Binder design against wheat heat shock protein 70

Target, heat shock protein 70 from Triticum turgidum subsp. durum: MVQEAEEFAEDRKVRDKVDARNKLEACIYSAQPTANGELGDKMDDGDREKVREAAREAIDWLEANPEADKDDYVEKLKQLEDVCSPAFATAYGNSGGGHDDDAEEDNDQDEL

Starting minibinder: SPKEEIIEILEEIKEILEEFKKEILRIQKELAKNSGSSSVAAAILIILWMLTMIVIDLEDEVDELLDEIESQ

Modelled complex:
């Protein structure tokens, strides 16, 4: 009974780690075609390179850290999302979807 | 048991979410290859990116529910 409980806890830890790795991989593999397609063509060159570099670094990190734990994958995913999501949103908003007029400059304190 | 039945449902939801991510990725890759100059394609790509992030968040919520029910 006690040994079975420990085996279940250990199996759950391994599963949680694998699931976290899979979530990071999904984020990486999604970022690449998003940046390389039509949305990427509308990105500032610096933002597009930041996204491409972040995805590449995450792949390199995965290869270099086969013994990473769940928390490491979660942190890497957040780092990648924090680079990608704002860059993609800005690119879409600047391409004509957004109506963020320059006449309404940063006197709006709600931003921060 | 009702507890075990709920766990099986949550695992099934995770499988559905995983398949959804695979389909989203397939479509993202197809749009990236067939890039005509189109604002519609850009809009679809941002939607698919946002969907991917939402699915990941939903998987996290399911994982939290599994942790809670298994600790009972």
């Amino acid at each position: 009974m006690v040994q079975e409980a420990e085996e279940f806890a250990e199996d759950r830890k391994v599963r949680d780690k694998v699931d976290a790795r899979n979530k990071l991989e999904a984020c990486i593999y999604s970022a690449q075609p998003t940046a390389n397609g039509e949305l990427g063509d509308k990105m500032d060159d610096g933002d597009r390179e930041k996204v491409r570099e972040a995805a590449r670094e995450a792949i390199d990190w995965l290869e270099a850290n086969p013994e990473a734990d769940k928390d490491d994958y979660v942190e890497k995913l957040k780092q990648l999302e924090d680079v990608c999501s704002p860059a993609f949103a800005t690119a879409y908003g600047n391409s004509g979807g957004g109506h963020d007029d320059d006449a309404e400059e940063d006197n709006d304190q709600d931003e921060l | 048991s009702p507890k075990e039945e709920i766990i099986e449902i949550l695992e099934e939801i995770k499988e559905i979410l995983e398949e959804f991510k695979k389909e989203i990725l397939r479509i993202q890759k197809e749009l990236a290859k067939n890039s005509g100059s189109s604002s519609v394609a850009a809009a679809i790509l941002i939607i698919l990116w946002m969907l991917t992030m939402i699915v990941i968040d939903l998987e996290d919520e399911v994982d939290e529910l599994l942790d809670e029910i298994e600790s009972q």

All structures and outcomes were predicted by computation, not measured by experiment.

1. W49F/M50F/D60T/D63E was made from the starting design, the first reference. Binder Trp49 had contacted target Cys27, Ser30, Ala31, Cys84 and Phe88 and hydrogen-bonded to Ser85. Binder Met50 had no steady partner, while Asp60 and Asp63 formed salt bridges with target Lys23. The predicted outcome for engagement was an improvement, and this variant became the reference, the parent of each variant until bettered. Phe49 kept the packing without the hydrogen bond, Phe50 reached target Ser85, Phe88 and Ala89, and Thr60 and Glu63 both held target Lys23. Broader nonpolar coverage may explain the gain.

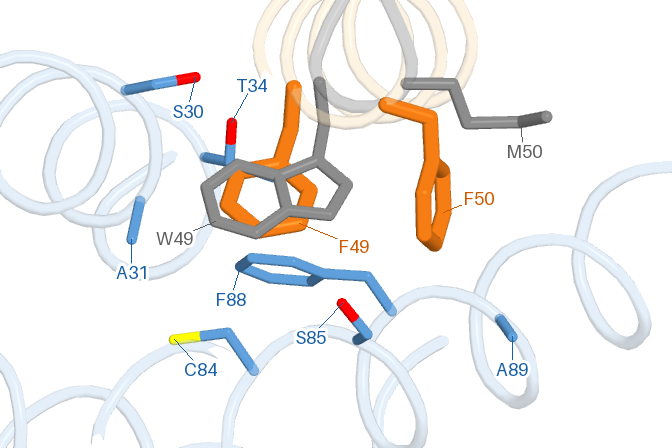
W49F/M50F near target Ser85, Phe88 and Ala89, with old side chains gray, new ones orange and target residues blue. Here and below, any dashes link polar atoms that lie close in one sampled model; the text goes by what most predictions agree on, which may be fewer bonds.

2. L25V/T52M changed binder Leu25, which had rested on target Tyr29, and Thr52, which lay against target Ala26 and Ser30. The binder bearing these mutations greatly underperformed the reference in the predictions. It shifted, bringing both new residues toward target Asn22 and breaking the salt bridges of binder Glu11 and Lys14. Methionine may have been too long for the threonine's space.

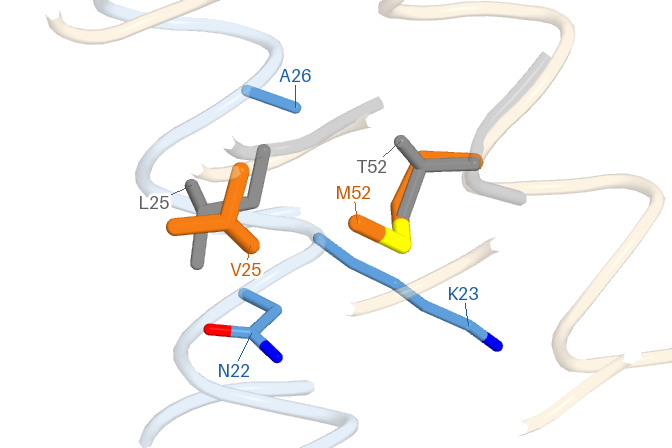
L25V/T52M with target Asn22, Lys23 and Ala26.

3. S37D/L45K replaced binder Ser37, a loop residue touching target Glu38, and Leu45, which met target Thr34 through packing and a backbone hydrogen bond. This was a far weaker predicted hit than the reference and could not be placed reliably. Aspartate may have repelled Glu38, and burying lysine is usually costly.

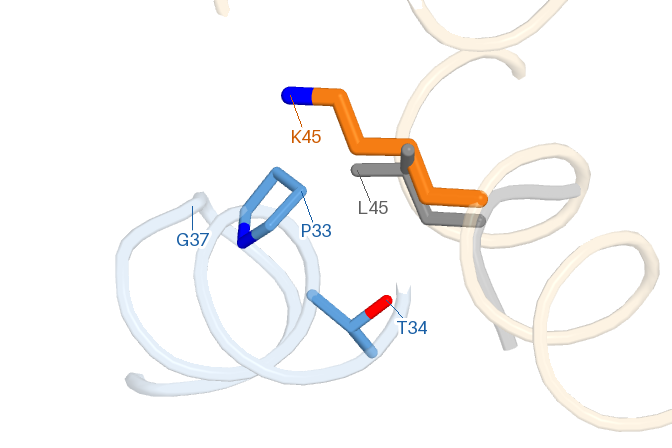
L45K with target Pro33, Thr34 and Gly37.

4. In K21E/A32F/A42S/E59D, the original binder residues had touched target Ala26, Pro33, Leu39 and, faintly, Lys23, respectively. Modelled recognition was much poorer than in the reference, with no dependable bound arrangement. Phenylalanine may have crowded Pro33, though the charge reversal at binder position 21 could also have contributed.

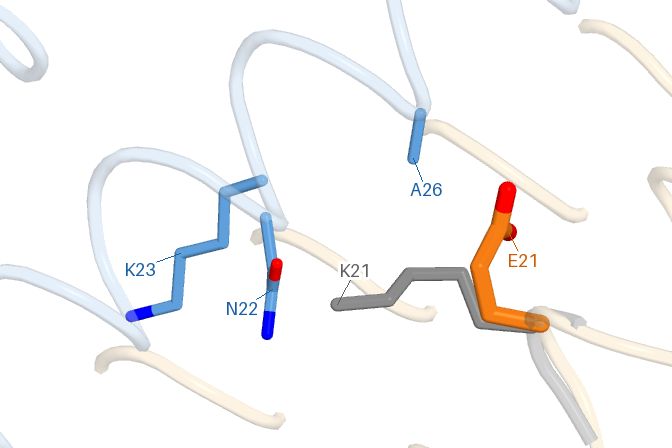
K21E with target Asn22, Lys23 and Ala26.

5. E11M/E18M/A32V/F49H altered binder Glu11, salt-bridged to target Arg15; Glu18, which grazed target Asn22; Ala32, against target Pro33; and Phe49, seated between target Cys27 and Phe88. The mutations seemed to hurt predicted binding severely, and no convincing complex emerged. Polar histidine plausibly suited the largely nonpolar site poorly.

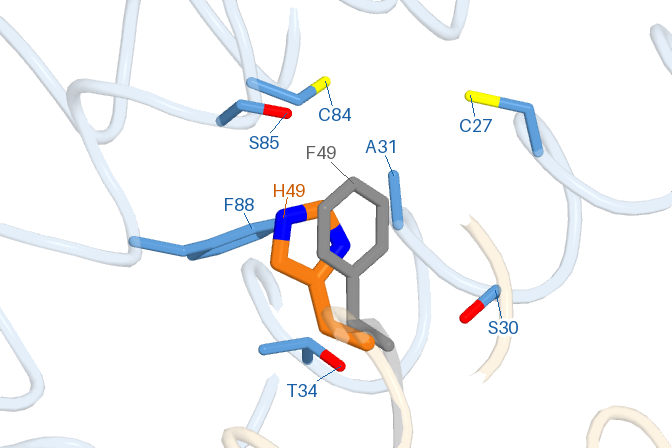
F49H with target Cys27, Cys84 and Phe88.

6. E11K/K21A/L45F/F49L replaced the binder's partners for target Arg15, Ala26, Thr34 and the patch around Phe88, respectively. The variant showed sharply reduced computed binding, and its placement was uncertain. Binder Lys11 may have repelled Arg15, while leucine would cover less of the patch than an aromatic ring.

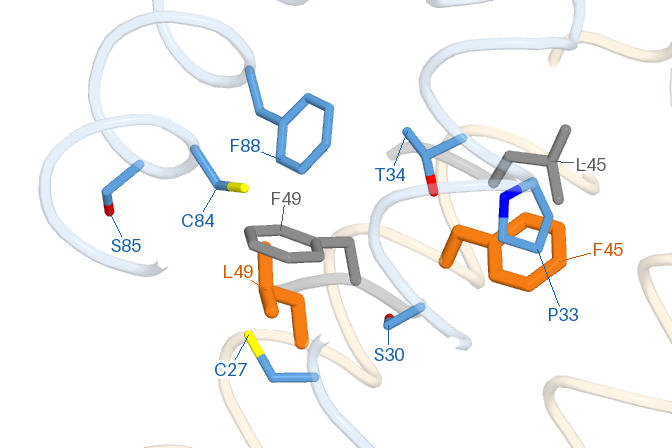
L45F/F49L with target Cys27, Thr34 and Phe88.

7. K14N/E18K/K21I/S37H changed binder Lys14, salt-bridged to target Asp19, and residues lying by target Asn22, Ala26 and Glu38. The predicted outcome for engagement was a large loss. Asn14 had no steady partner, Lys18 took over target Asp19, Ile21 met target Asn22 and Lys23, and His37 only brushed Glu38. The binder moved, losing its Glu11 salt bridge and Leu45 packing. Relocating the positive charge may have pulled it out of register.

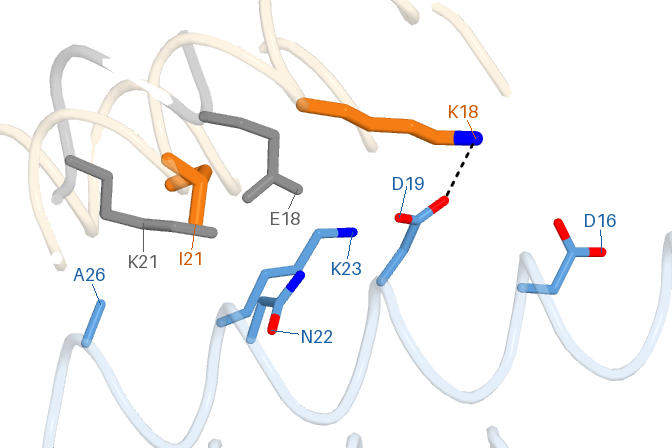
E18K/K21I with target Asp19, Asn22 and Lys23.

8. E11S/Q28M replaced binder Glu11, paired with target Arg15, and Gln28, hydrogen-bonded to target Ser30 and Thr34. The binder bearing them was predicted to fall far short of the reference. In a displaced pose, Ser11 made no lasting contact and Met28 lay on target Ala26 and Tyr29. The lost polar interactions had probably helped align the binder's first helix.

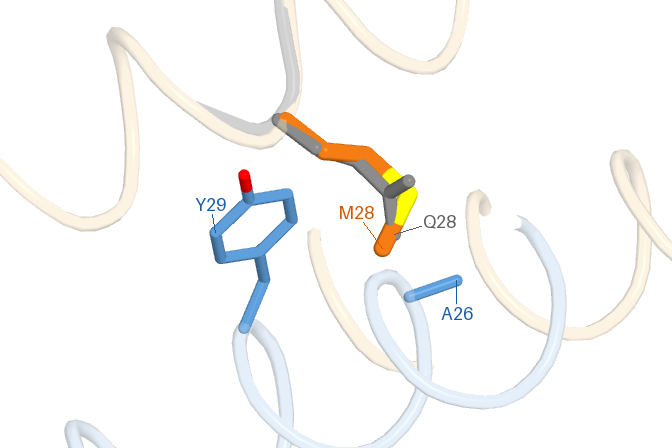
Q28M with target Ala26 and Tyr29.

9. E11D/I46K/T52H/I56W shortened the binder's partner for target Arg15 and changed Ile46, against target Phe88, Ala91 and Tyr92; Thr52, against target Ala26 and Ser30; and Ile56, against target Lys23. This was a much weaker computed hit than the reference, without a trustworthy pose. Charge on a nonpolar surface and extra bulk were both plausible causes.

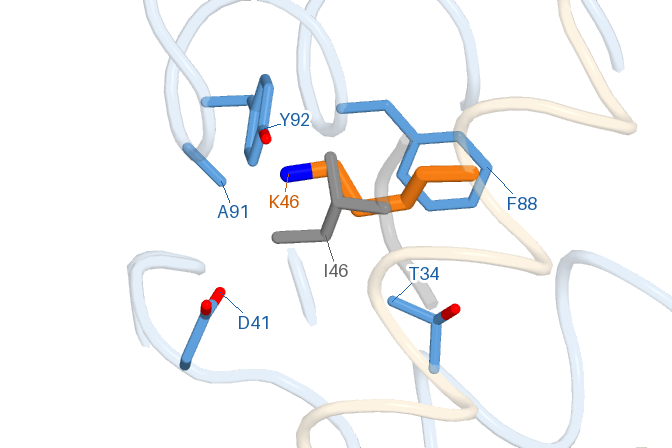
I46K with target Phe88, Ala91 and Tyr92.

10. E18W/F49V changed binder Glu18, at the edge of target Asn22, and Phe49, among target Cys27, Cys84 and Phe88. Predicted recognition was far poorer than in the reference, and the complex was ill defined. Valine was probably too small for the ring's site, although tryptophan could also have interfered.

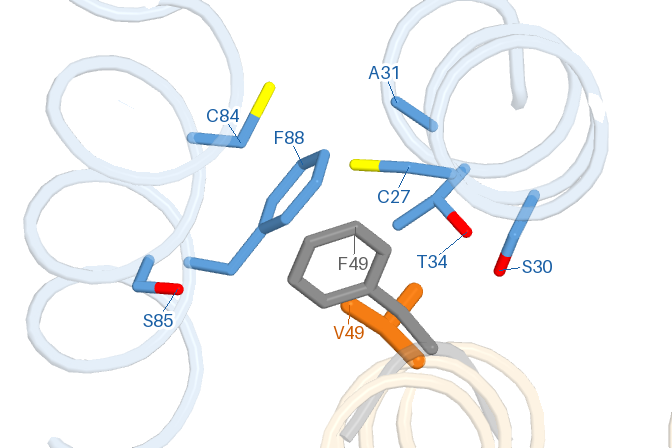
F49V with target Cys27, Ala31, Cys84 and Phe88.

11. I46Q/F50R replaced binder Ile46 and Phe50, which together had covered target Ser85, Phe88, Ala89, Ala91 and Tyr92. The pair seemed to hurt modelled binding badly, leaving no reliable placement. This helix face probably offered little compensation for stripping water from glutamine and arginine.

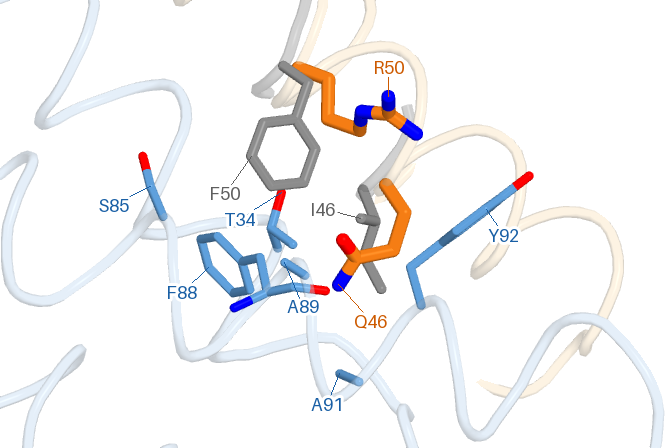
I46Q/F50R with target Phe88, Ala89 and Tyr92.

12. A32N/T60R changed binder Ala32, against target Pro33, and Thr60, hydrogen-bonded to target Lys23. The variant showed greatly reduced predicted binding. Asn32 still touched Pro33, but Arg60 found no stable partner, and the binder's Glu11 salt bridge and Leu45 packing disappeared. Repulsion between Arg60 and target Lys23 was a possible cause.

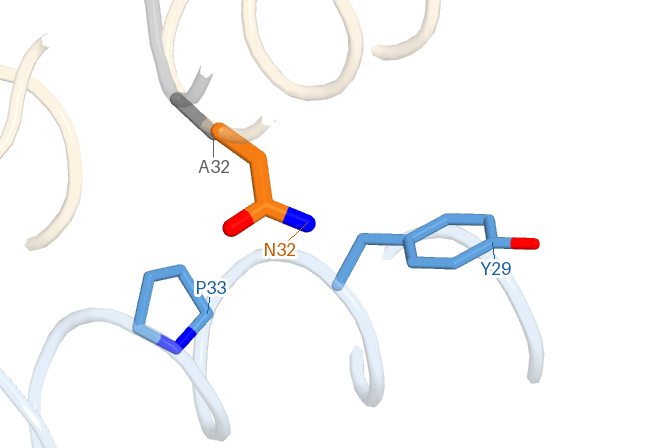
A32N with target Tyr29 and Pro33.

13. K29T/D67Y replaced binder Lys29, which had no steady contact in the reference, and Asp67, salt-bridged to target Arg12. The computed outcome for engagement was an improvement, and this variant became the reference. Thr29 likewise lacked a partner, Tyr67 lay against Arg12, and binder Lys21 left target Ala26. An aromatic ring can pack well along arginine, which may have outweighed the lost salt bridge.

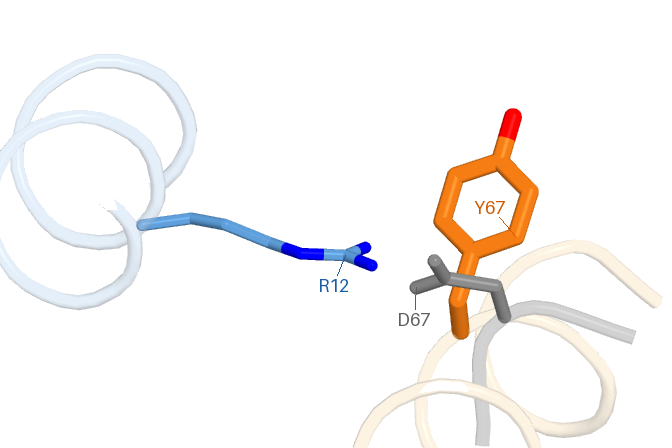
D67Y with target Arg12.

14. In Q28R/A32K/E63K/Y67F, the old binder residues had, in order, hydrogen-bonded to target Ser30 and Thr34, touched Pro33, paired with Lys23 and rested on Arg12. The resulting binder greatly underperformed the reference in the predictions. It moved, with Arg28 on target Tyr29 and Ser30, Lys32 on target Glu38, and Lys63 paired with target Asp19 but close to Lys23. Phe67 retained the Arg12 contact. The added positive charges may have favored an alignment that broke the salt bridges of binder Glu11 and Lys14.

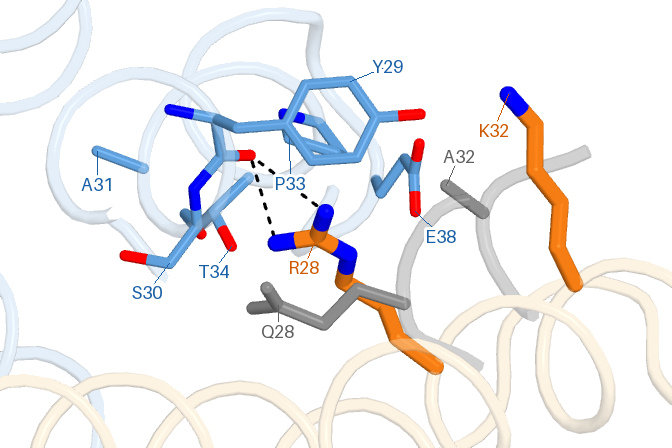
Q28R/A32K with target Tyr29, Ser30, Pro33 and Glu38.

15. E30F/S39D changed binder Glu30, which lacked a steady partner, and Ser39, which skimmed target Lys42 and Ser95. This was a comparable predicted hit to the reference and was not carried forward. Phe30 remained unengaged, while Asp39 formed a salt bridge with target Lys42. Such a pair at the rim may add little because water competes for both charges.

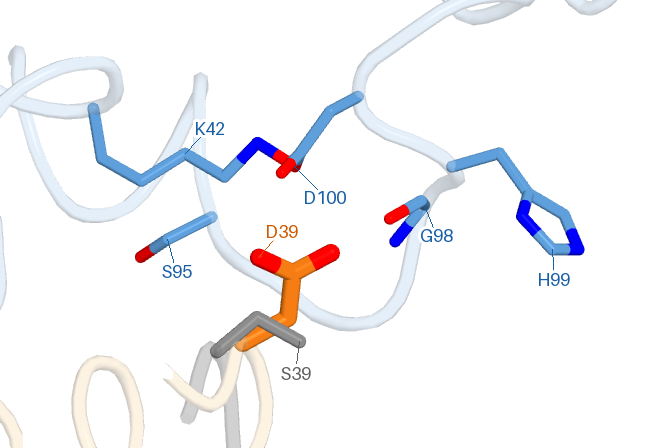
S39D with target Lys42 and Ser95.

16. M53P/E63D replaced binder Met53, against target Cys27 and Glu81, and Glu63, paired with target Lys23. Modelled recognition was much poorer than in the reference. The binder slid, placing Pro53 on target Lys23 and Cys27 and pairing Asp63 with target Arg15. Proline probably distorted the binder's second helix, since it cannot donate a backbone hydrogen bond.

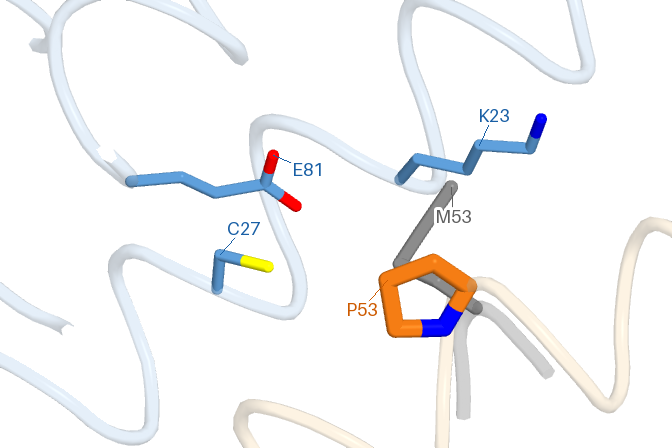
M53P with target Lys23, Cys27 and Glu81.

17. E18H/L45H/I46M/M53F changed binder Glu18, barely reaching target Asn22; Leu45, on target Thr34; Ile46, on target Phe88, Ala91 and Tyr92; and Met53, on target Cys27 and Glu81. The mutations seemed to hurt predicted binding greatly, and no credible pose resulted. Reshaping several packed side chains together may have spoiled the fit.

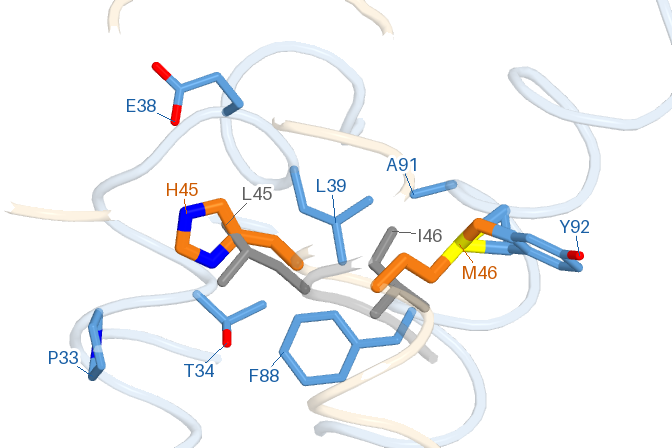
L45H/I46M with target Thr34, Phe88 and Tyr92.

The best design was variant 13, which carried K29T/W49F/M50F/D60T/D63E/D67Y and was predicted to bind far better than the start.

Final sequence: SPKEEIIEILEEIKEILEEFKKEILRIQTELAKNSGSSSVAAAILIILFFLTMIVIDLETEVEELLYEIESQ

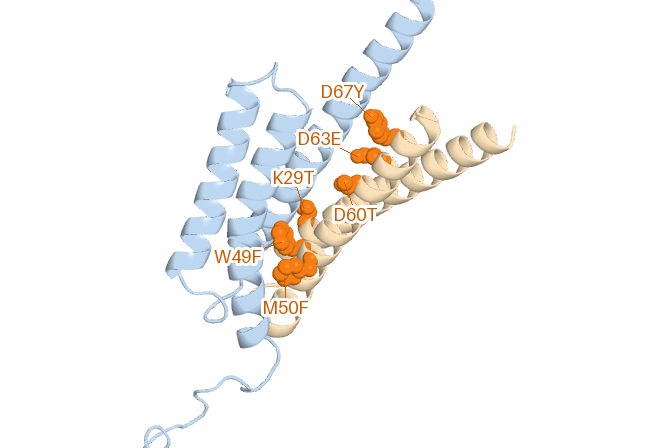
The final complex, with the target pale blue, the binder pale orange and side chains that differ from the start as orange spheres.

Because mutations always came in groups, preferences at single positions remained inferences. The predictions favored a nonpolar core on the binder's second helix: aromatic Phe49 and Phe50, flanked by Leu45, Ile46 and Met53, covering the target around Cys27, Thr34, Cys84, Phe88 and Tyr92. Beside it, they favored small residues at binder positions 32 and 52, and Gln28 as a hydrogen-bonding partner for target Ser30 and Thr34.

At the charged end, the favored design paired binder Glu11 with target Arg15, Lys14 with target Asp19, Thr60 and Glu63 with target Lys23, and Tyr67 and Glu70 with target Arg12. The predictions disfavored variants with polar or charged residues in the core, a side chain smaller than phenylalanine at binder position 49, positive charge facing target Lys23, or proline within the second helix.